Engineer: The target is a thioredoxin from a Candidatus Saccharibacteria bacterium, and the binder is an antibody Fv.

Target: MKLVILYRPLSEHGSKTEEFMREYRRIYPESKIEVIEIDTREGMAMASLYDVVQYPAILALRTDGSVADIWQGDNFPLMQEVLATTRT

Starting Fv: VH: EVQLQQSGAELVKPGSSVKISCKTSGDTRLRPTMNWVKQSHGKSLEWIGNIFLVNGNARYNQKFKGKATLTVDKSSSTAYIQLNSLTSEDSAVYYCARKPIPNLKTPTGALAYWGQGTTLTVSS VL: DIVMTQSPASLSASVGDTVTITCRASEFISDDLTWYQQKQGGSPQLLVYAASNLADAVPSRFSGSGSGTQFSLKINRLQPEDFGTYYCQHYKGGDRAFGGGTKLEIK

Here is the predicted structure of the unmutated complex.
Amino acid sequence: MKLVILYRPLSEHGSKTEEFMREYRRIYPESKIEVIEIDTREGMAMASLYDVVQYPAILALRTDGSVADIWQGDNFPLMQEVLATTRT
Amino acid sequence: EVQLQQSGAELVKPGSSVKISCKTSGDTRLRPTMNWVKQSHGKSLEWIGNIFLVNGNARYNQKFKGKATLTVDKSSSTAYIQLNSLTSEDSAVYYCARKPIPNLKTPTGALAYWGQGTTLTVSS
Amino acid sequence: DIVMTQSPASLSASVGDTVTITCRASEFISDDLTWYQQKQGGSPQLLVYAASNLADAVPSRFSGSGSGTQFSLKINRLQPEDFGTYYCQHYKGGDRAFGGGTKLEIK
Repeated sequence: MKLVILYRPLSEHGSKTEEFMREYRRIYPESKIEVIEIDTREGMAMASLYDVVQYPAILALRTDGSVADIWQGDNFPLMQEVLATTRT
Repeated sequence: EVQLQQSGAELVKPGSSVKISCKTSGDTRLRPTMNWVKQSHGKSLEWIGNIFLVNGNARYNQKFKGKATLTVDKSSSTAYIQLNSLTSEDSAVYYCARKPIPNLKTPTGALAYWGQGTTLTVSS
Repeated sequence: DIVMTQSPASLSASVGDTVTITCRASEFISDDLTWYQQKQGGSPQLLVYAASNLADAVPSRFSGSGSGTQFSLKINRLQPEDFGTYYCQHYKGGDRAFGGGTKLEIK
């Protein structure tokens, strides 16, 4: 299980996203977070691939690339929701 | 093989509602959304919206907000479109459709798997 | 928002001909353009994705090209089974819109 985060740094949502990542890494320092800036080829490809249309977006992906859960837009999930998804 | 089986044709009266189902079979874990498309009599195709199968979050083409409601039942692997306040303009074939397996080298919004279509006839 | 203009609306051709169908976007859509074939009585079937990639089992006589706002579908050595309607579709920003279709009639 890995967490993929799509967002735009230096945006009105950028600091909230960075706070979320900081807290997640603090709780799980060995965890894998893939951080992708939306305005890159990789970011646009990932958004197209998973039908992401609102940012920031947080994808919990299984090792086969399937979606365990997705959160997009201004409503960040609670840390415990994310942890429950990534621990399974 | 991914297969999409839709419910049968519907003949309904103006002002009523209808719910069309799309049941998936095969390995669909790698395709996060179900898409719905309207084909009006004669030719035009219109994307209605999509829904995430994992959480039921739906997004709509602005034209169909208020007309269509997308839902999913995870336990039966079935997606639904409900159409309300039906008029003759809603008479069409409705398709469910899904994207190909994710590929980061060639990501696409293409719809690789289509249901057989459900004909809706709204008659006076 | 983004208008797809597809031409011609209809086309008659003989078996063995080469035909080209075009699709123009009203604004830049990069390379994420899709072509579908719909035979009479059937569902749309994917032919080409990401402008130029053939879908599985599609004969090599089909080819897609273009980027940005101008796209083409070419069919070489037209066969009787190629008649039907062809649609382009864009995908940008989570939105999908289709061209008006090109009906291909075989003499």

Where is the site?

Analyst: It covers helical Arg41 and Ser48 to Tyr50, loops at Asp51 to Val53 and Asp64 to Val67, and a strand from Ala68 to Gln72. H: and L: mark the antibody's heavy and light chains, each numbered sequentially; unprefixed residues are the target's. All structures and outcomes here are computational predictions from modelled interfaces, not measurements.

Engineer: What does L:D32S/L:Y91E do? L:Asp32 grazes Ser48, while L:Tyr91 rests on it and hydrogen-bonds to Asp51.

Analyst: It is expected to hurt. L:Ser32 has no stable contact, and L:Glu91 puts negative charge beside Asp51, probably repelling it. H:Leu104 also leaves Met46 and Leu49.

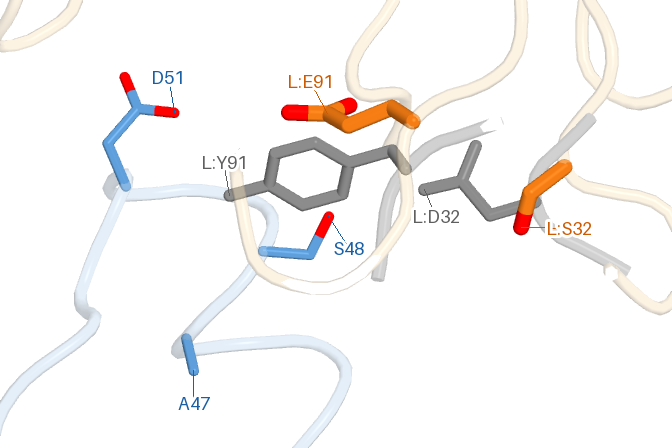
L:D32S/L:Y91E near Ser48 and Asp51, with old side chains gray, new ones orange and target residues blue. Only one of the repeated predictions is pictured each time, with dashes for its possible hydrogen bonds; the description keeps to bonds found in a majority of the models.

Engineer: And L:Y91H alone, replacing that same tyrosine in CDR-L3?

Analyst: That too is expected to hurt. Histidine only brushes Ser48, apparently too short to keep the Asp51 bond.

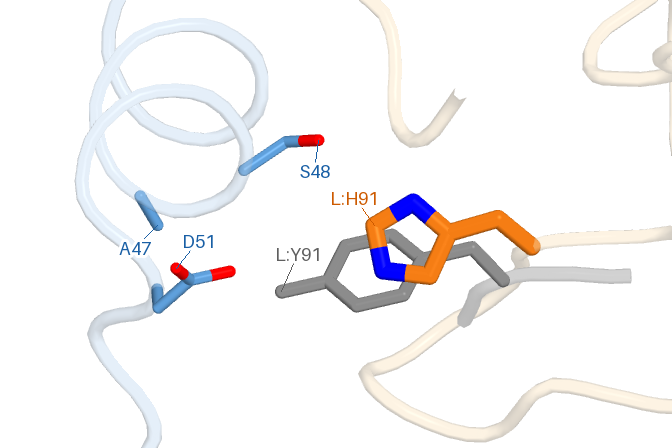
L:Y91H with Ala47, Ser48 and Asp51.

Engineer: Next is H:F52Y/L:R96Y. H:Phe52 lies against Asp51 and Ile70, and L:Arg96 forms a salt bridge with Asp51.

Analyst: This step is expected to help, and becomes the parent sequence. H:Tyr52 keeps the packing and adds hydrogen bonds to Gln72 and the backbone of Tyr50 and Asp51. L:Tyr96 has no consistent contact here. The added hydroxyl on H:Tyr52 may outweigh the lost bridge, though neither mutation is isolated.

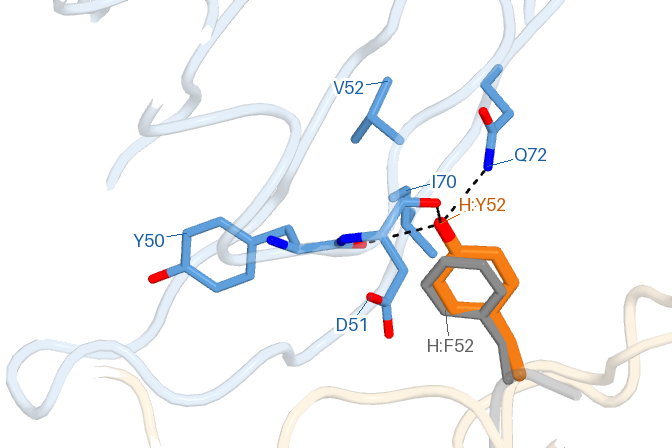
H:F52Y among Tyr50, Asp51, Ile70 and Gln72.

Engineer: What about L:Y91H in this background, where the tyrosine just grazes Val53?

Analyst: Again it is expected to hurt. Histidine skims Ser48 and Asp51, and such faint contacts don't explain the difference.

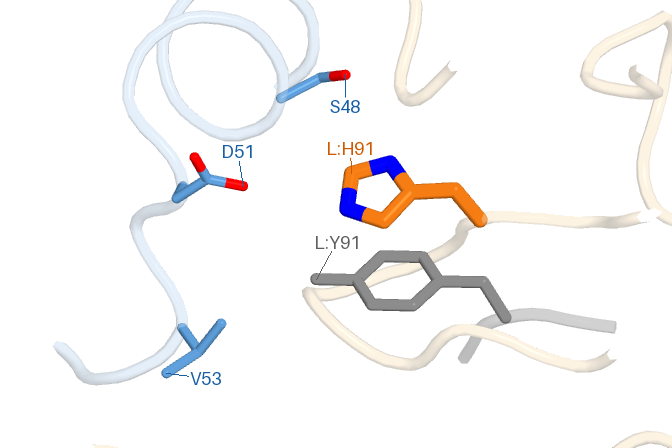
L:Y91H with Ser48, Asp51 and Val53.

Engineer: Consider H:R31I/H:P32R in CDR-H1. H:Arg31 hydrogen-bonds to Ser48 and touches Leu49; H:Pro32 sits on Tyr50 and Asp51.

Analyst: The pair is expected to hurt badly. No reliable binding pose emerges, so there are no contacts to interpret. Losing proline's rigidity could be a factor.

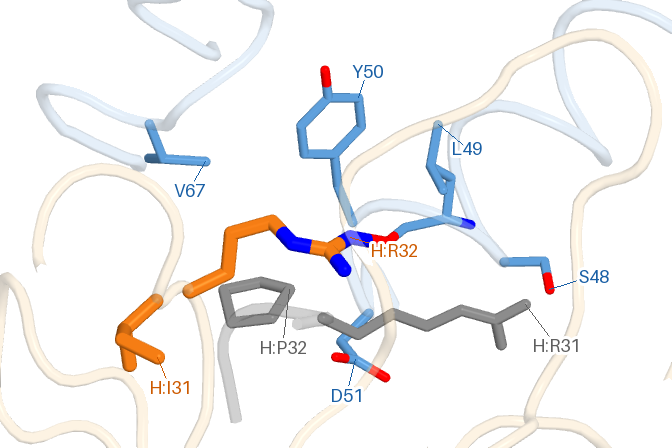
H:R31I/H:P32R near Ser48, Leu49, Tyr50 and Asp51.

Engineer: How does H:N55R fare? The asparagine hydrogen-bonds to Asp69 and the Ile70 backbone.

Analyst: It is expected to hurt substantially. Arginine forms salt bridges with Asp69 and Glu81 and leans on Trp71, but the Ile70 bond goes, as does H:Tyr52's bond to the Tyr50 backbone. A compact amide seems to suit this strand better than a long, charged side chain.

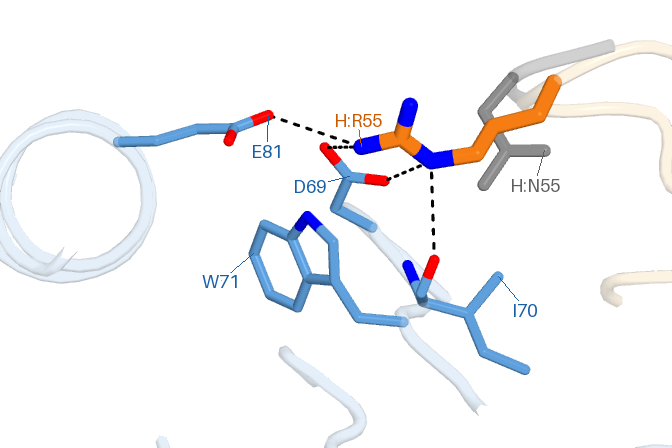
H:N55R with Asp69, Ile70, Trp71 and Glu81.

Engineer: And L:Y91L, replacing the tyrosine that brushes Val53?

Analyst: Leucine is expected to hurt, and makes only glancing contact with Ser48. Every replacement tried lacks tyrosine's long reach to a hydroxyl, which may matter even when its contacts look faint.

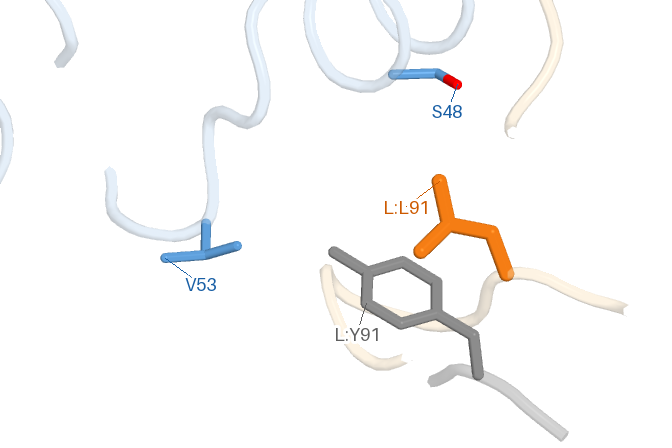
L:Y91L with Ser48 and Val53.

Engineer: Take H:T33E/H:R59T. H:Thr33 hydrogen-bonds and packs with Asp51, and H:Arg59 lies against Val53.

Analyst: This is expected to hurt severely, leaving no dependable pose. Adding an acid beside Asp51 while removing a nearby positive charge is a plausible cause, but the effects can't be separated.

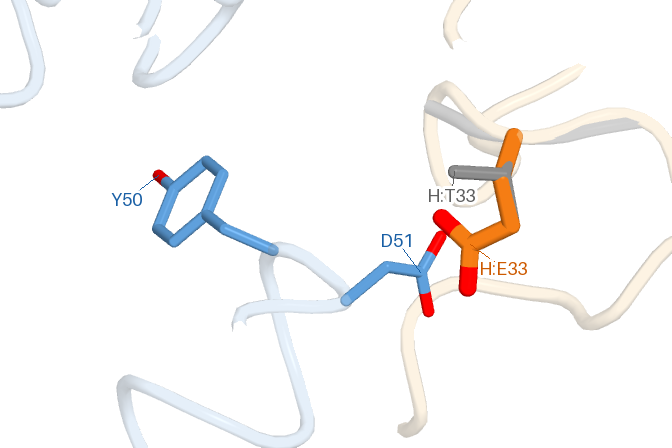
H:T33E, overlaid on the parent sequence's pose, with Tyr50 and Asp51.

Engineer: What of H:R31Y/H:Y52R? H:Arg31 contacts Ser48 and Leu49, while H:Tyr52 engages Tyr50, Asp51, Ile70 and Gln72.

Analyst: Together they are expected to hurt. H:Tyr31 finds no lasting partner. H:Arg52 keeps the backbone bonds and Ile70 contact but loses Gln72 and the packing on Asp51, and H:Asn55 lets go of the strand. The ring at H:52 may help seat CDR-H2.

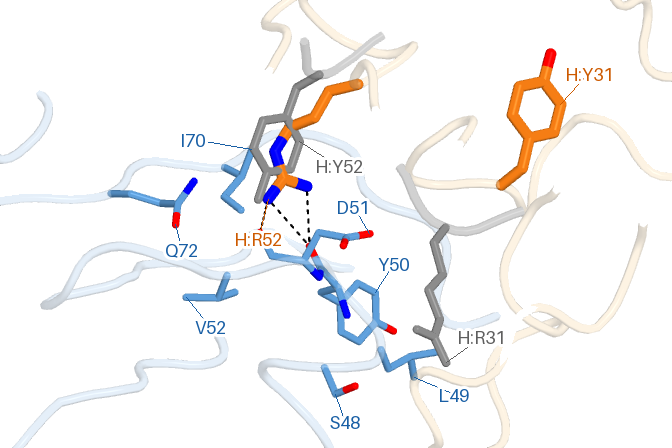
H:R31Y/H:Y52R with Ser48, Leu49, Tyr50, Asp51, Ile70 and Gln72.

Engineer: Then H:R31L/L:K92R? H:Arg31 still meets Ser48 and Leu49, and L:Lys92 has no stable target contact.

Analyst: These mutations are expected to help, and both enter the parent sequence. H:Leu31 nestles against Leu49 and Tyr50, while L:Arg92 stays unengaged. H:Pro32 gains Val67 and H:Asn50 bonds to Asp51, although H:Asn55 loses Asp69. Leucine's fit to the hydrophobic patch is a likely contributor, unproven without a single mutant.

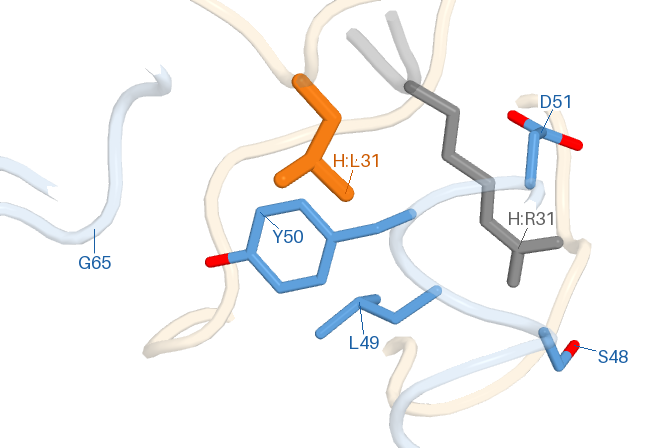
H:R31L with Ser48, Leu49, Tyr50 and Asp51.

Engineer: In CDR-H3, H:P102I replaces a proline resting on Leu49. What follows?

Analyst: The swap is expected to hurt. Isoleucine doesn't hold that contact, though H:Pro107 picks up Ala45. Proline probably shapes the loop in a way hydrophobicity alone can't.

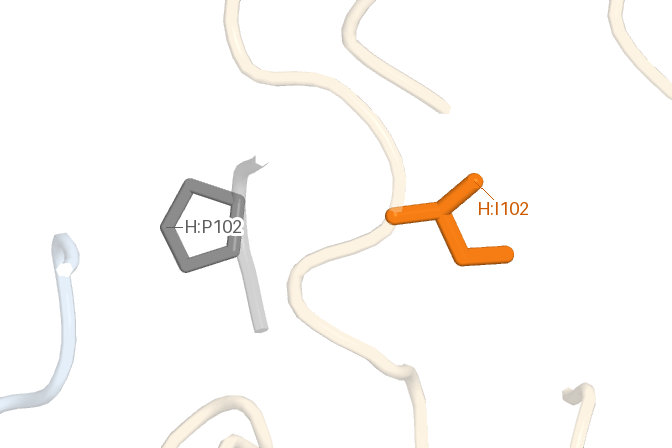
H:P102I, with the parent sequence overlaid on the new pose and no target residue near enough to draw.

Engineer: How about H:V54Y/H:P107M? H:Val54 skims Val67 through Ile70, and H:Pro107 grazes Leu49.

Analyst: That step is expected to hurt considerably. H:Tyr54 presses on Val67 and Asp69 and bonds to the Ile70 backbone, while H:Asn55 loses its own bond there. H:Met107 remains peripheral, and L:Asp31 gains a salt bridge with Arg41. The larger ring may displace H:Asn55, though losing proline could also matter.

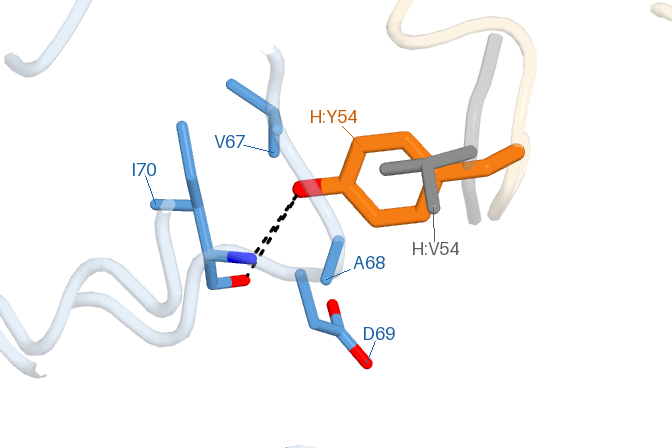
H:V54Y along Val67, Ala68, Asp69 and Ile70.

Engineer: And H:Y52P/L:D31N? H:Tyr52 bridges Tyr50, Asp51, Ile70 and Gln72, whereas L:Asp31 has no regular partner.

Analyst: It is expected to hurt greatly, and no convincing pose forms. Proline offers neither the aromatic ring nor the hydroxyl and could distort CDR-H2, making it the likelier cause.

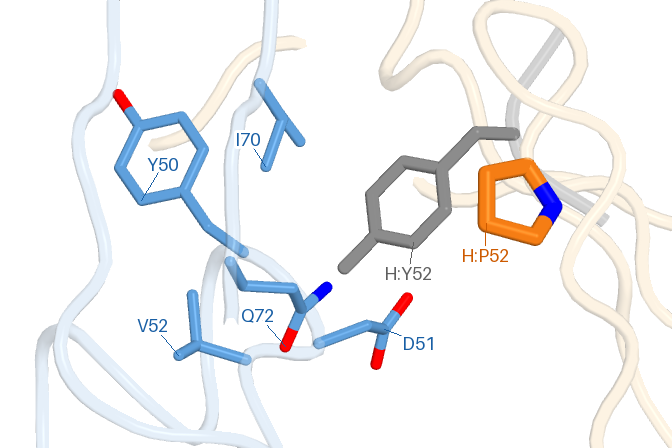
H:Y52P with Tyr50, Asp51, Ile70 and Gln72.

Engineer: What happens with H:P32L/H:T106K? H:Pro32 touches Tyr50 and Val67; H:Thr106 makes no sustained contact.

Analyst: The combination is expected to hurt a great deal. H:Leu32 keeps those partners, but H:Leu31 comes off Leu49 and Tyr50, and H:Asn55 loses Ile70. H:Lys106 brings positive charge close to Arg41. An altered loop, repulsion or both could be responsible.

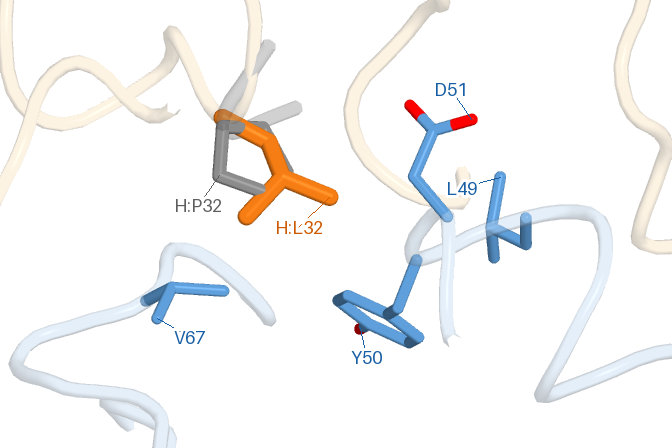
H:P32L with Leu49, Tyr50, Asp51 and Val67.

Engineer: And L:S30D, at a CDR-L1 serine with no consistent target contact?

Analyst: This mutation is expected to help, and is kept. L:Asp30 forms a salt bridge with Arg41, which probably accounts for the gain.

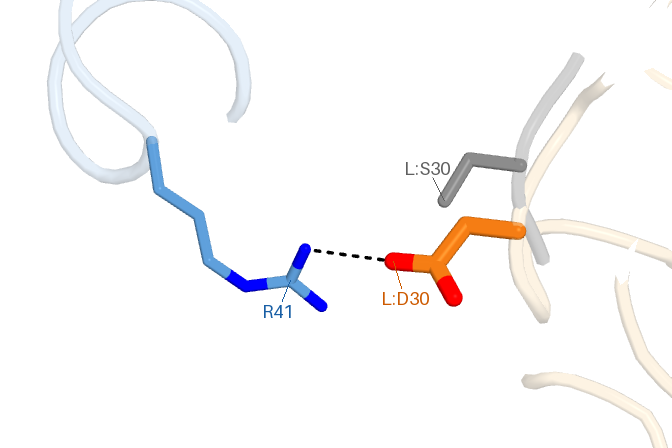
L:S30D with Arg41.

Engineer: Which design comes out best overall?

Analyst: The one carrying H:R31L/H:F52Y/L:S30D/L:K92R/L:R96Y. It is predicted to bind far better than the start, with a confidently modelled interface.

Final Fv: VH: EVQLQQSGAELVKPGSSVKISCKTSGDTRLLPTMNWVKQSHGKSLEWIGNIYLVNGNARYNQKFKGKATLTVDKSSSTAYIQLNSLTSEDSAVYYCARKPIPNLKTPTGALAYWGQGTTLTVSS VL: DIVMTQSPASLSASVGDTVTITCRASEFIDDDLTWYQQKQGGSPQLLVYAASNLADAVPSRFSGSGSGTQFSLKINRLQPEDFGTYYCQHYRGGDYAFGGGTKLEIK

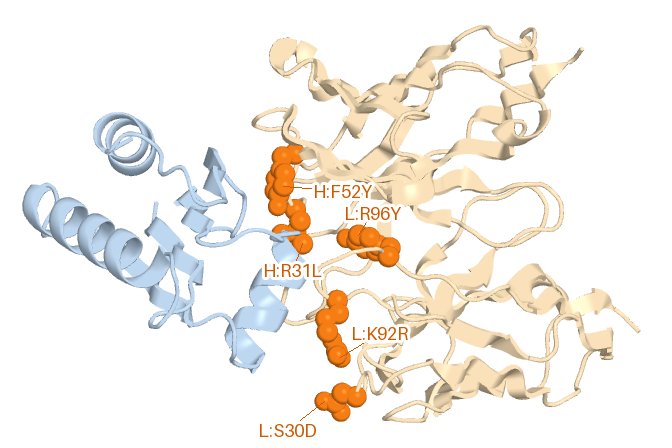
The final complex, target pale blue and binder pale orange, with side chains that differ from the start as orange spheres.

Engineer: So what does this target want from a binder?

Analyst: The predictions favor surrounding Asp51 with hydrogen-bond donors and positive charge. In the final model H:Thr33, H:Asn50, L:Tyr91 and L:Tyr96 hydrogen-bond to it, while H:Arg59 and H:Lys99 form salt bridges.

They favor tyrosine at H:52, spanning Tyr50 to Gln72, and asparagine at H:55 for the Ile70 backbone. Leu49 and Tyr50 suit the nonpolar side chains of H:Leu31, H:Pro32 and H:Pro102, and Arg41 suits an acid at L:30.

They argue against acids near Asp51, positive charge near Arg41, bulk at H:54 or H:55, and replacing L:Tyr91 or the contacting prolines, though several of these warnings rest on paired mutations. Extra contacts seem a poor trade when they cost existing bonds to the target's backbone.